How does a protein get a grip on a surface where carboxylates and aromatic rings lie side by side? The acidic groups are comfortable in water and costly to cover, while the rings tend to favor being covered, and a binder has to deal with both at once. That is the problem posed by our site on a lipocalin-like domain-containing protein from Bacteroidota. Every structure and binding effect here is a computed prediction, and nothing has been measured.

Here is the target, possibly one domain of the full protein: MKQRNTFFSLLIMLLFFSCSNDDNSVRESDRSQALLGQWEYESIVSDRAVDLNGDKNSNIDLFNTQELSQCVKDNITTYTEIGPSDKPEYSVTENNLACDDNNPFSFVEEDFWSLTDNNSTISFENREPFRIIDLTKNKLTVESDDMFEGLEYIVTITYKRK

And here is the nanobody we start from: QVKLQESGGGLVQPGESLTLSCAVSVRISNLPFMGWYRQAPGKQREMVASISNIGRTKYLDSVKGRFTVSRDNTKNTVKLQMNSLKPEDTAIYYCNAKDVGAYIEFDYWGQGTQVTVSS

In silico complex, binder last:
Amino acid sequence: MKQRNTFFSLLIMLLFFSCSNDDNSVRESDRSQALLGQWEYESIVSDRAVDLNGDKNSNIDLFNTQELSQCVKDNITTYTEIGPSDKPEYSVTENNLACDDNNPFSFVEEDFWSLTDNNSTISFENREPFRIIDLTKNKLTVESDDMFEGLEYIVTITYKRK
Amino acid sequence: QVKLQESGGGLVQPGESLTLSCAVSVRISNLPFMGWYRQAPGKQREMVASISNIGRTKYLDSVKGRFTVSRDNTKNTVKLQMNSLKPEDTAIYYCNAKDVGAYIEFDYWGQGTQVTVSS
Repeated sequence: MKQRNTFFSLLIMLLFFSCSNDDNSVRESDRSQALLGQWEYESIVSDRAVDLNGDKNSNIDLFNTQELSQCVKDNITTYTEIGPSDKPEYSVTENNLACDDNNPFSFVEEDFWSLTDNNSTISFENREPFRIIDLTKNKLTVESDDMFEGLEYIVTITYKRK
Repeated sequence: QVKLQESGGGLVQPGESLTLSCAVSVRISNLPFMGWYRQAPGKQREMVASISNIGRTKYLDSVKGRFTVSRDNTKNTVKLQMNSLKPEDTAIYYCNAKDVGAYIEFDYWGQGTQVTVSS
């Protein structure tokens, strides 16, 4: 009785999954999809000192100072692909702290958005555009032109994904 | 400085109509949230109607179907059409604008216009 020795070479493929938690920039062509969802403020910084709350102290850090109230700082920003108006919608809504307890409607701002300038800019129908500095899976950094009491400044806003 | 000026208030009979208008000193396309509040004697100020940049509206339940808010960004005006007025609609009506962007919330108020609905 001859035994048939069939050698199956079992190639054990060791899959080294490098679980990189590096939050890498998405490709420009992927930005419209990556933008979708909900975002929280992480930082808000001006390129010059401003006094937004009128306390006569000007700051460039608008987030970790008294320049903005806590009810603004906890607001949620949402980008949708198709909103109730059948268009891409941008919205800012109140979170746990309402700035106006007499407002039963809970929204703060709404607009329609699109990516322009080779997906480098979030353009809106009504508000000033956001220039995308960086967009990762979990972070969005934008610049916007702004003005307060005749003082022009550039604000840099960093969001974290909710 | 954003300035809001209401007009169109007055004395009317129940069931009549009024149109309130709010003239705004800056381009209202830069004011993403505008609306109307009212305050009756001895009561807290309450939101009556709001309108966003994209034309989405919300109303106090007691005025739904009777009141219509609109904005005209080219004329820098916000209007409140008030139909089927009732005595309980008697109040000072205030135009409100919120100068909100991604990170700033700041309220502007008009001086108010009286609406009186007699019985």

Positions are counted straight along each chain, without an antibody numbering scheme. At each step a script makes one substitution in the working design, our best so far, and we compare the two.

We begin in the binder's CDR2, with I to D at position 54. The isoleucine rests against the target's E110, D111 and F112. Predicted affinity decreases. The variant cannot be placed on the target with confidence, so we have no new contacts to read. A reasonable inference is that we have traded a useful nonpolar surface for a negative charge beside acidic neighbors.

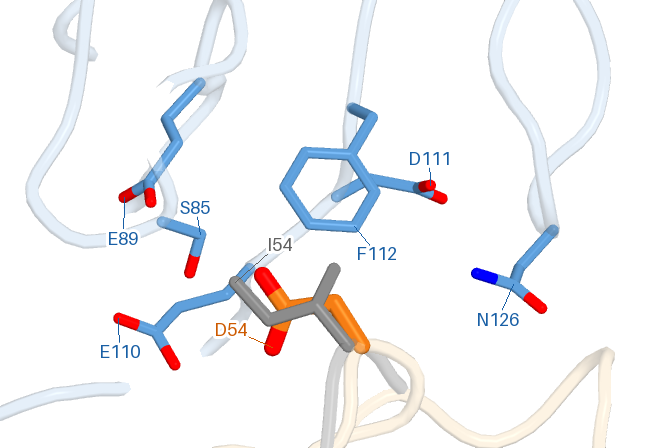
I to D at position 54, overlaid on the earlier pose near target E110, D111 and F112, with the old side chain gray, the new one orange and target residues blue. These views use one predicted model apiece and draw its polar contacts as dashes; the text follows the consensus of the predictions, so the two can differ.

Over in CDR3, we try A to S at position 102. The alanine touches target F130, and its backbone hydrogen-bonds to target Y41. The variant ranks about the same, so we keep alanine. Serine gives up those contacts and only grazes the target's E109 and R127, which suggests that the original ones count for little.

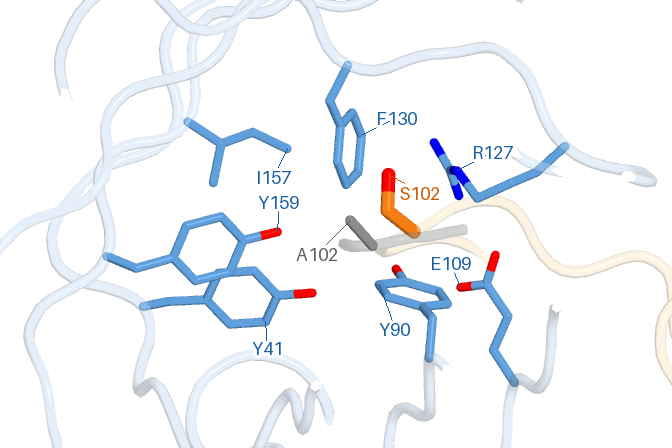
A to S at position 102, with target Y41, E109, R127 and F130.

Now take N to F at position 30, in CDR1, where the asparagine has no consistent partner on the target. Predicted binding is essentially unchanged. The ring reaches target E128, while binder M47 loses touch with target F105. An aromatic ring may have little to gain against a glutamate here, and we leave it behind.

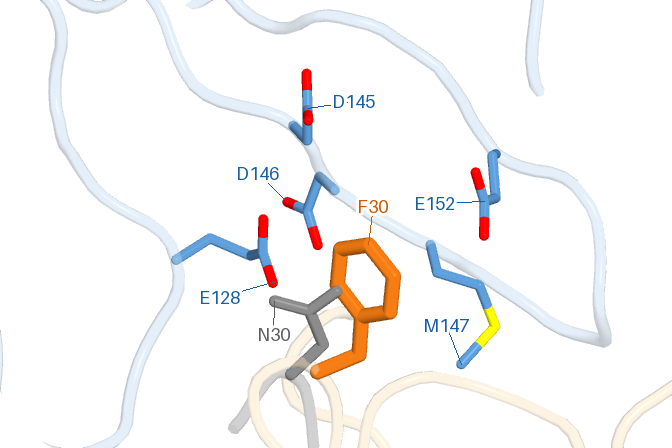
N to F at position 30, with the old binder overlaid on the new pose near target E128.

What about N to H at position 30, replacing that same unengaged asparagine? Predicted affinity again holds level, and asparagine stays. Histidine just brushes target N126. This position probably lies too near the edge of the interface to matter much.

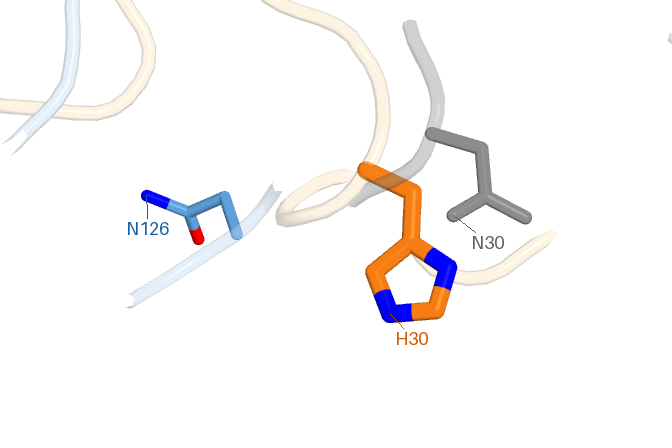
N to H at position 30, with target N126.

Still in CDR1, we make F to Y at position 33, where the phenylalanine leans on target F107. The ranking hardly moves. Tyrosine keeps F107 and extends to the target's V108 and E109, though binder V100 lets go of E109. The extra hydroxyl seems tolerated without being useful, so phenylalanine remains.

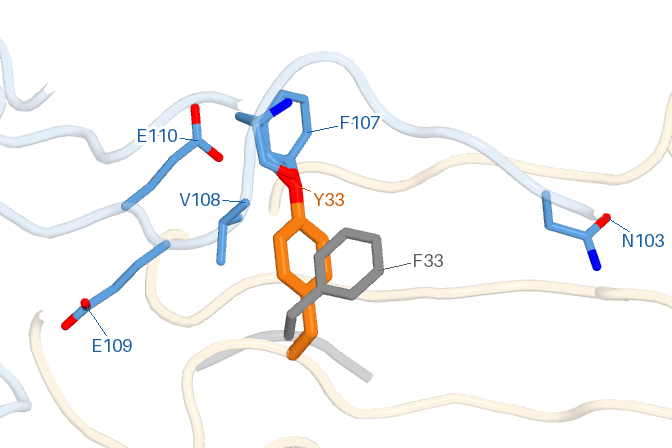
F to Y at position 33, with target F107, V108 and E109.

Back in CDR2, the next substitution is K to Y at position 58. The lysine lies along the target's F105 and F107. Predicted binding is far stronger, and this becomes the working design. Tyrosine keeps both phenylalanines, and it also touches target E110 and hydrogen-bonds to it. Notice how well that suits a mixed surface: a ring for the rings and a hydroxyl for the carboxylate. The combination likely explains the gain, even though binder R56 sits less snugly against E110 and binder V100 slips off target E109.

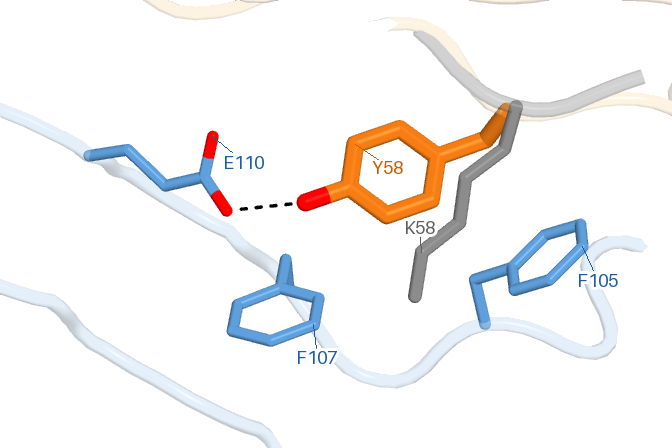
K to Y at position 58, with target F105, F107 and E110.

With Y58 in place, we try F to L at position 33. The phenylalanine now spans the target's F107, V108, E109 and E110. This variant ranks worse. Leucine only skims F107 and V108, and binder Y58 loses some contact with E110. Since tyrosine is tolerated here, the position appears to need the broad face of an aromatic ring.

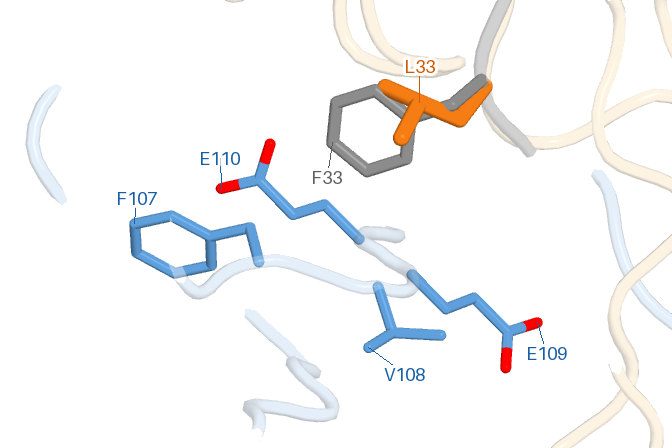
F to L at position 33, with target F107 through E110.

Next comes N to L at position 53, in CDR2, where the asparagine sits against target N126. Predicted affinity decreases. Leucine touches the very same residue, so the contacts do not explain the loss. Perhaps a polar amide is simply a better neighbor for another amide.

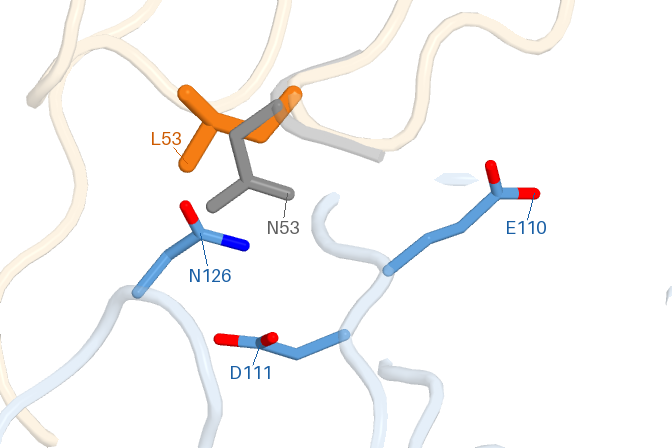
N to L at position 53, with target N126, E110 and D111.

One residue along, we make I to L at position 54, again replacing the side chain that meets the target's E110, D111 and F112. Predicted binding is weaker. Leucine meets all the same partners, but elsewhere contacts shuffle: binder Y58 eases away from E110, and binder Y103 loses a hydrogen bond to target D146. These side chains are isomers, so shape probably matters, with isoleucine's branch near the backbone giving the better fit.

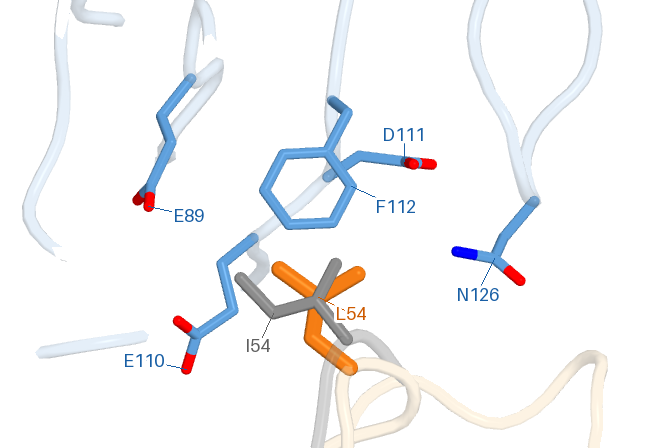
I to L at position 54, with target E110, D111 and F112.

We return to CDR3 for A to Y at position 102, where alanine has its backbone bond to target Y41 and its contact with target F130. The result ranks worse. Tyrosine loses both and makes only a glancing contact with target D146. Serine loses them too without a penalty, so the likelier trouble is bulk, with the large ring forcing the loop to sit differently.

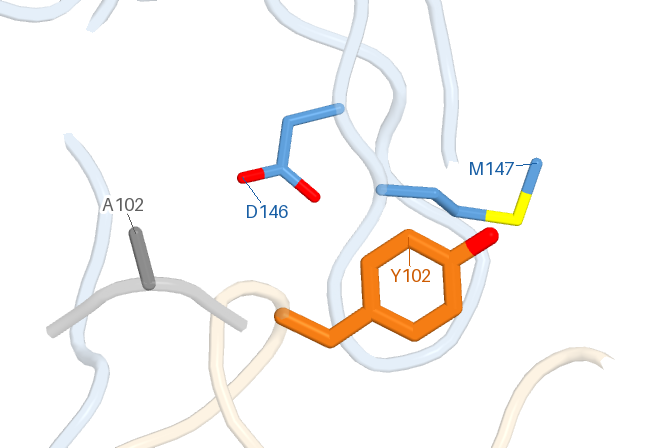
A to Y at position 102, with the old binder overlaid on the new pose near target D146 and M147.

In the same loop, consider V to R at position 100. In the working design, this valine has no lasting contact with the target. Predicted affinity increases, and we carry the arginine forward alongside Y58. It forms a salt bridge with target E128. The loop also resettles: binder G101 makes a backbone hydrogen bond to target R127, and binder I104 meets target V108 and E109, while binder Y103 gives up some contacts. The long, positive side chain plausibly earns its place by reaching an acid that valine cannot, though the rearrangement may contribute.

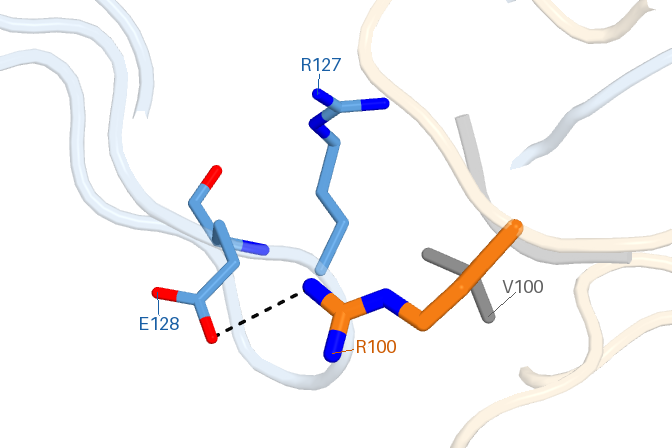
V to R at position 100, with target R127 and E128.

Now we try T to A at position 57, a CDR2 residue with no regular target partner. Predicted binding stays about the same, and we keep threonine. Alanine finds no partner either. Some CDR3 contacts come and go, but this side chain seems to contribute little.

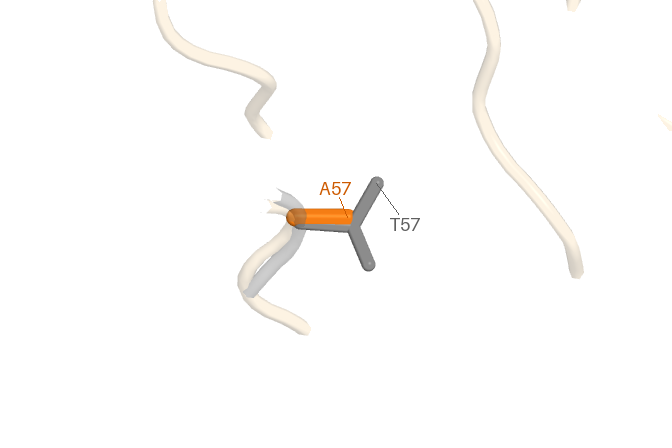
T to A at position 57, with no target residue near enough to draw.

In CDR1, we make P to L at position 32, where the proline rests against target E109. The variant ranks worse. Leucine still touches E109, but binder F33 no longer does, and binder R100 gains a salt bridge to E109 while coming close to the like charge of target R127. Proline's rigidity may help hold the neighboring side chains in place.

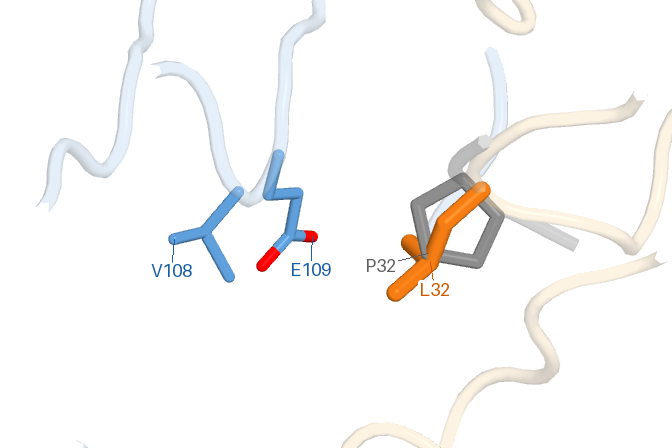
P to L at position 32, with target V108 and E109.

The next step is I to E at position 54, at the isoleucine's contact with target E110, D111 and F112. Predicted affinity decreases sharply. As with aspartate, no reliable bound arrangement emerges. Repulsion from the target's acids is a likely contributor, on top of losing the fit that even leucine seems unable to reproduce.

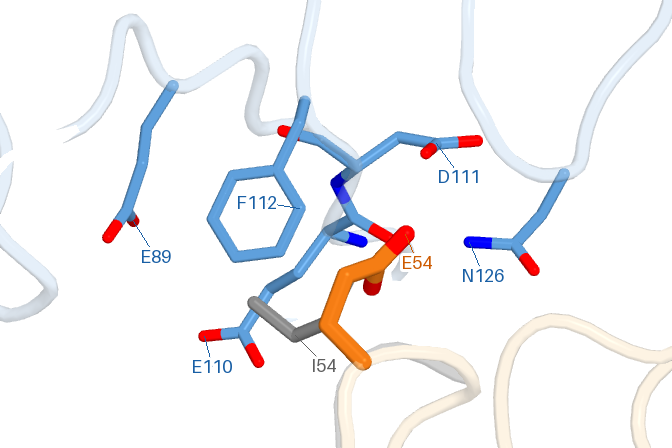
I to E at position 54, overlaid on the earlier pose near target E89, E110, D111 and F112.

Nearby in CDR2, we try R to V at position 56. The arginine forms salt bridges with the target's E89 and E110, hydrogen-bonds to its S85 and touches its P84. Predicted binding is far weaker. Valine manages only a faint contact with E110. Short and uncharged, it presumably leaves those carboxylates near the binder with no counter-charge.

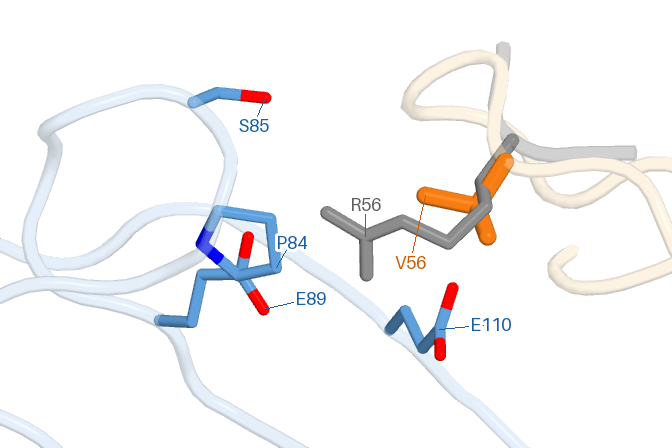
R to V at position 56, with target P84, S85, E89 and E110.

Then comes Y to V at position 58, where tyrosine covers target F105 and F107 and both touches and hydrogen-bonds to target E110. This ranks far worse. Valine retains only F105, the binder shifts on the target, and framework residue Y37 loses its hold on target D100. Nonpolar character alone appears insufficient without the tyrosine's reach and hydroxyl.

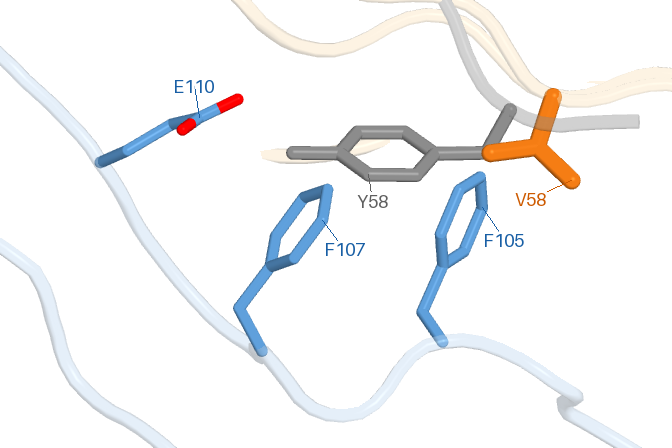
Y to V at position 58, with target F105, F107 and E110.

Consider S to T at position 52, in CDR2, where the serine nestles against target E110 and hydrogen-bonds to it. Predicted affinity decreases by a large margin. Threonine keeps both interactions, but binder F33 and Y58 each lose close contact with E110, and F33 also leaves target E109. The added methyl group probably crowds a tightly fitted cluster, so preserving the hydrogen bond is not enough.

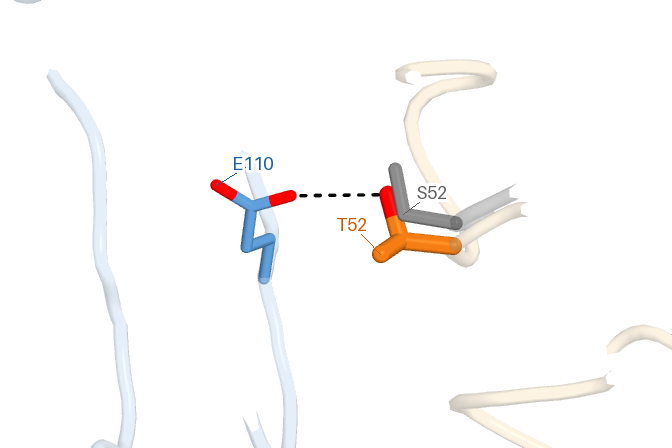
S to T at position 52, with target E110.

We also try R to W at position 56, replacing the arginine that engages the target's P84, S85, E89 and E110. Predicted binding is weaker. Tryptophan lies against P84 and E110 but makes neither the salt bridges nor the bond to S85. It costs less than valine, which suggests that a large side chain recovers some contact but cannot stand in for the charge.

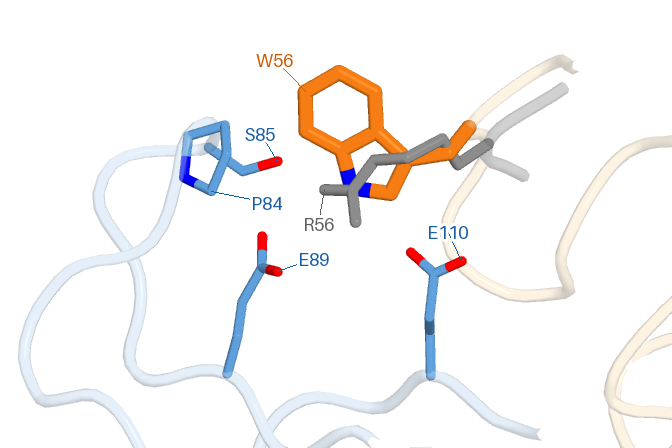
R to W at position 56, with target P84, S85, E89 and E110.

That leaves a best design with two substitutions, K to Y at position 58 and V to R at position 100. It ranks far better than the start, and its interface is predicted with confidence.

Here is its sequence: QVKLQESGGGLVQPGESLTLSCAVSVRISNLPFMGWYRQAPGKQREMVASISNIGRTYYLDSVKGRFTVSRDNTKNTVKLQMNSLKPEDTAIYYCNAKDRGAYIEFDYWGQGTQVTVSS

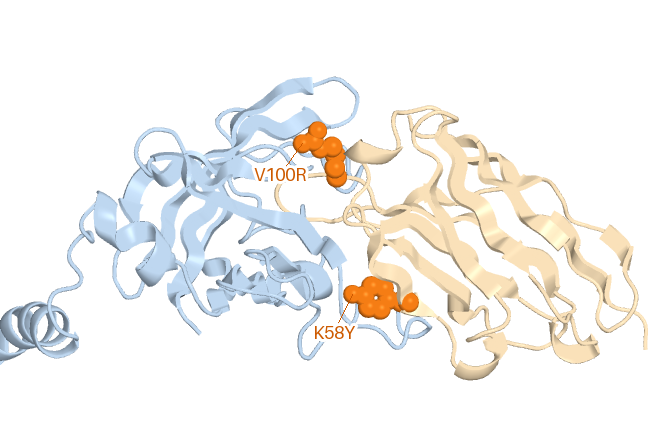
The final complex, with the target pale blue, the binder pale orange and the substituted side chains at positions 58 and 100 as orange spheres.

So what does this target want? The predictions favor a close-fitting cluster around its E110, supplied mostly by CDR2. On the binder, that means a small serine at 52, isoleucine at 54, arginine at 56 to pair with the target's E89 and E110, and tyrosine at 58 to join the target's F105 and F107 to that same E110. They also favor an aromatic ring at 33, proline at 32, asparagine at 53, a small residue at 102, and arginine at 100 to reach target E128. Binder Y103 sits among the target's I44, L52, L62 and L68, and framework residues Y37, R45 and M47 meet the target loop from D100 to F105, but these remain untested. Positions 30 and 57 seem indifferent to the changes tried.

The predictions argue against acids at 54, against removing the charge at 56, against small aliphatic replacements for the rings at 33 and 58, and against extra bulk at 52 or 102. Around E110, even a conservative substitution deserves caution, because one methyl group added or moved is enough to weaken predicted binding.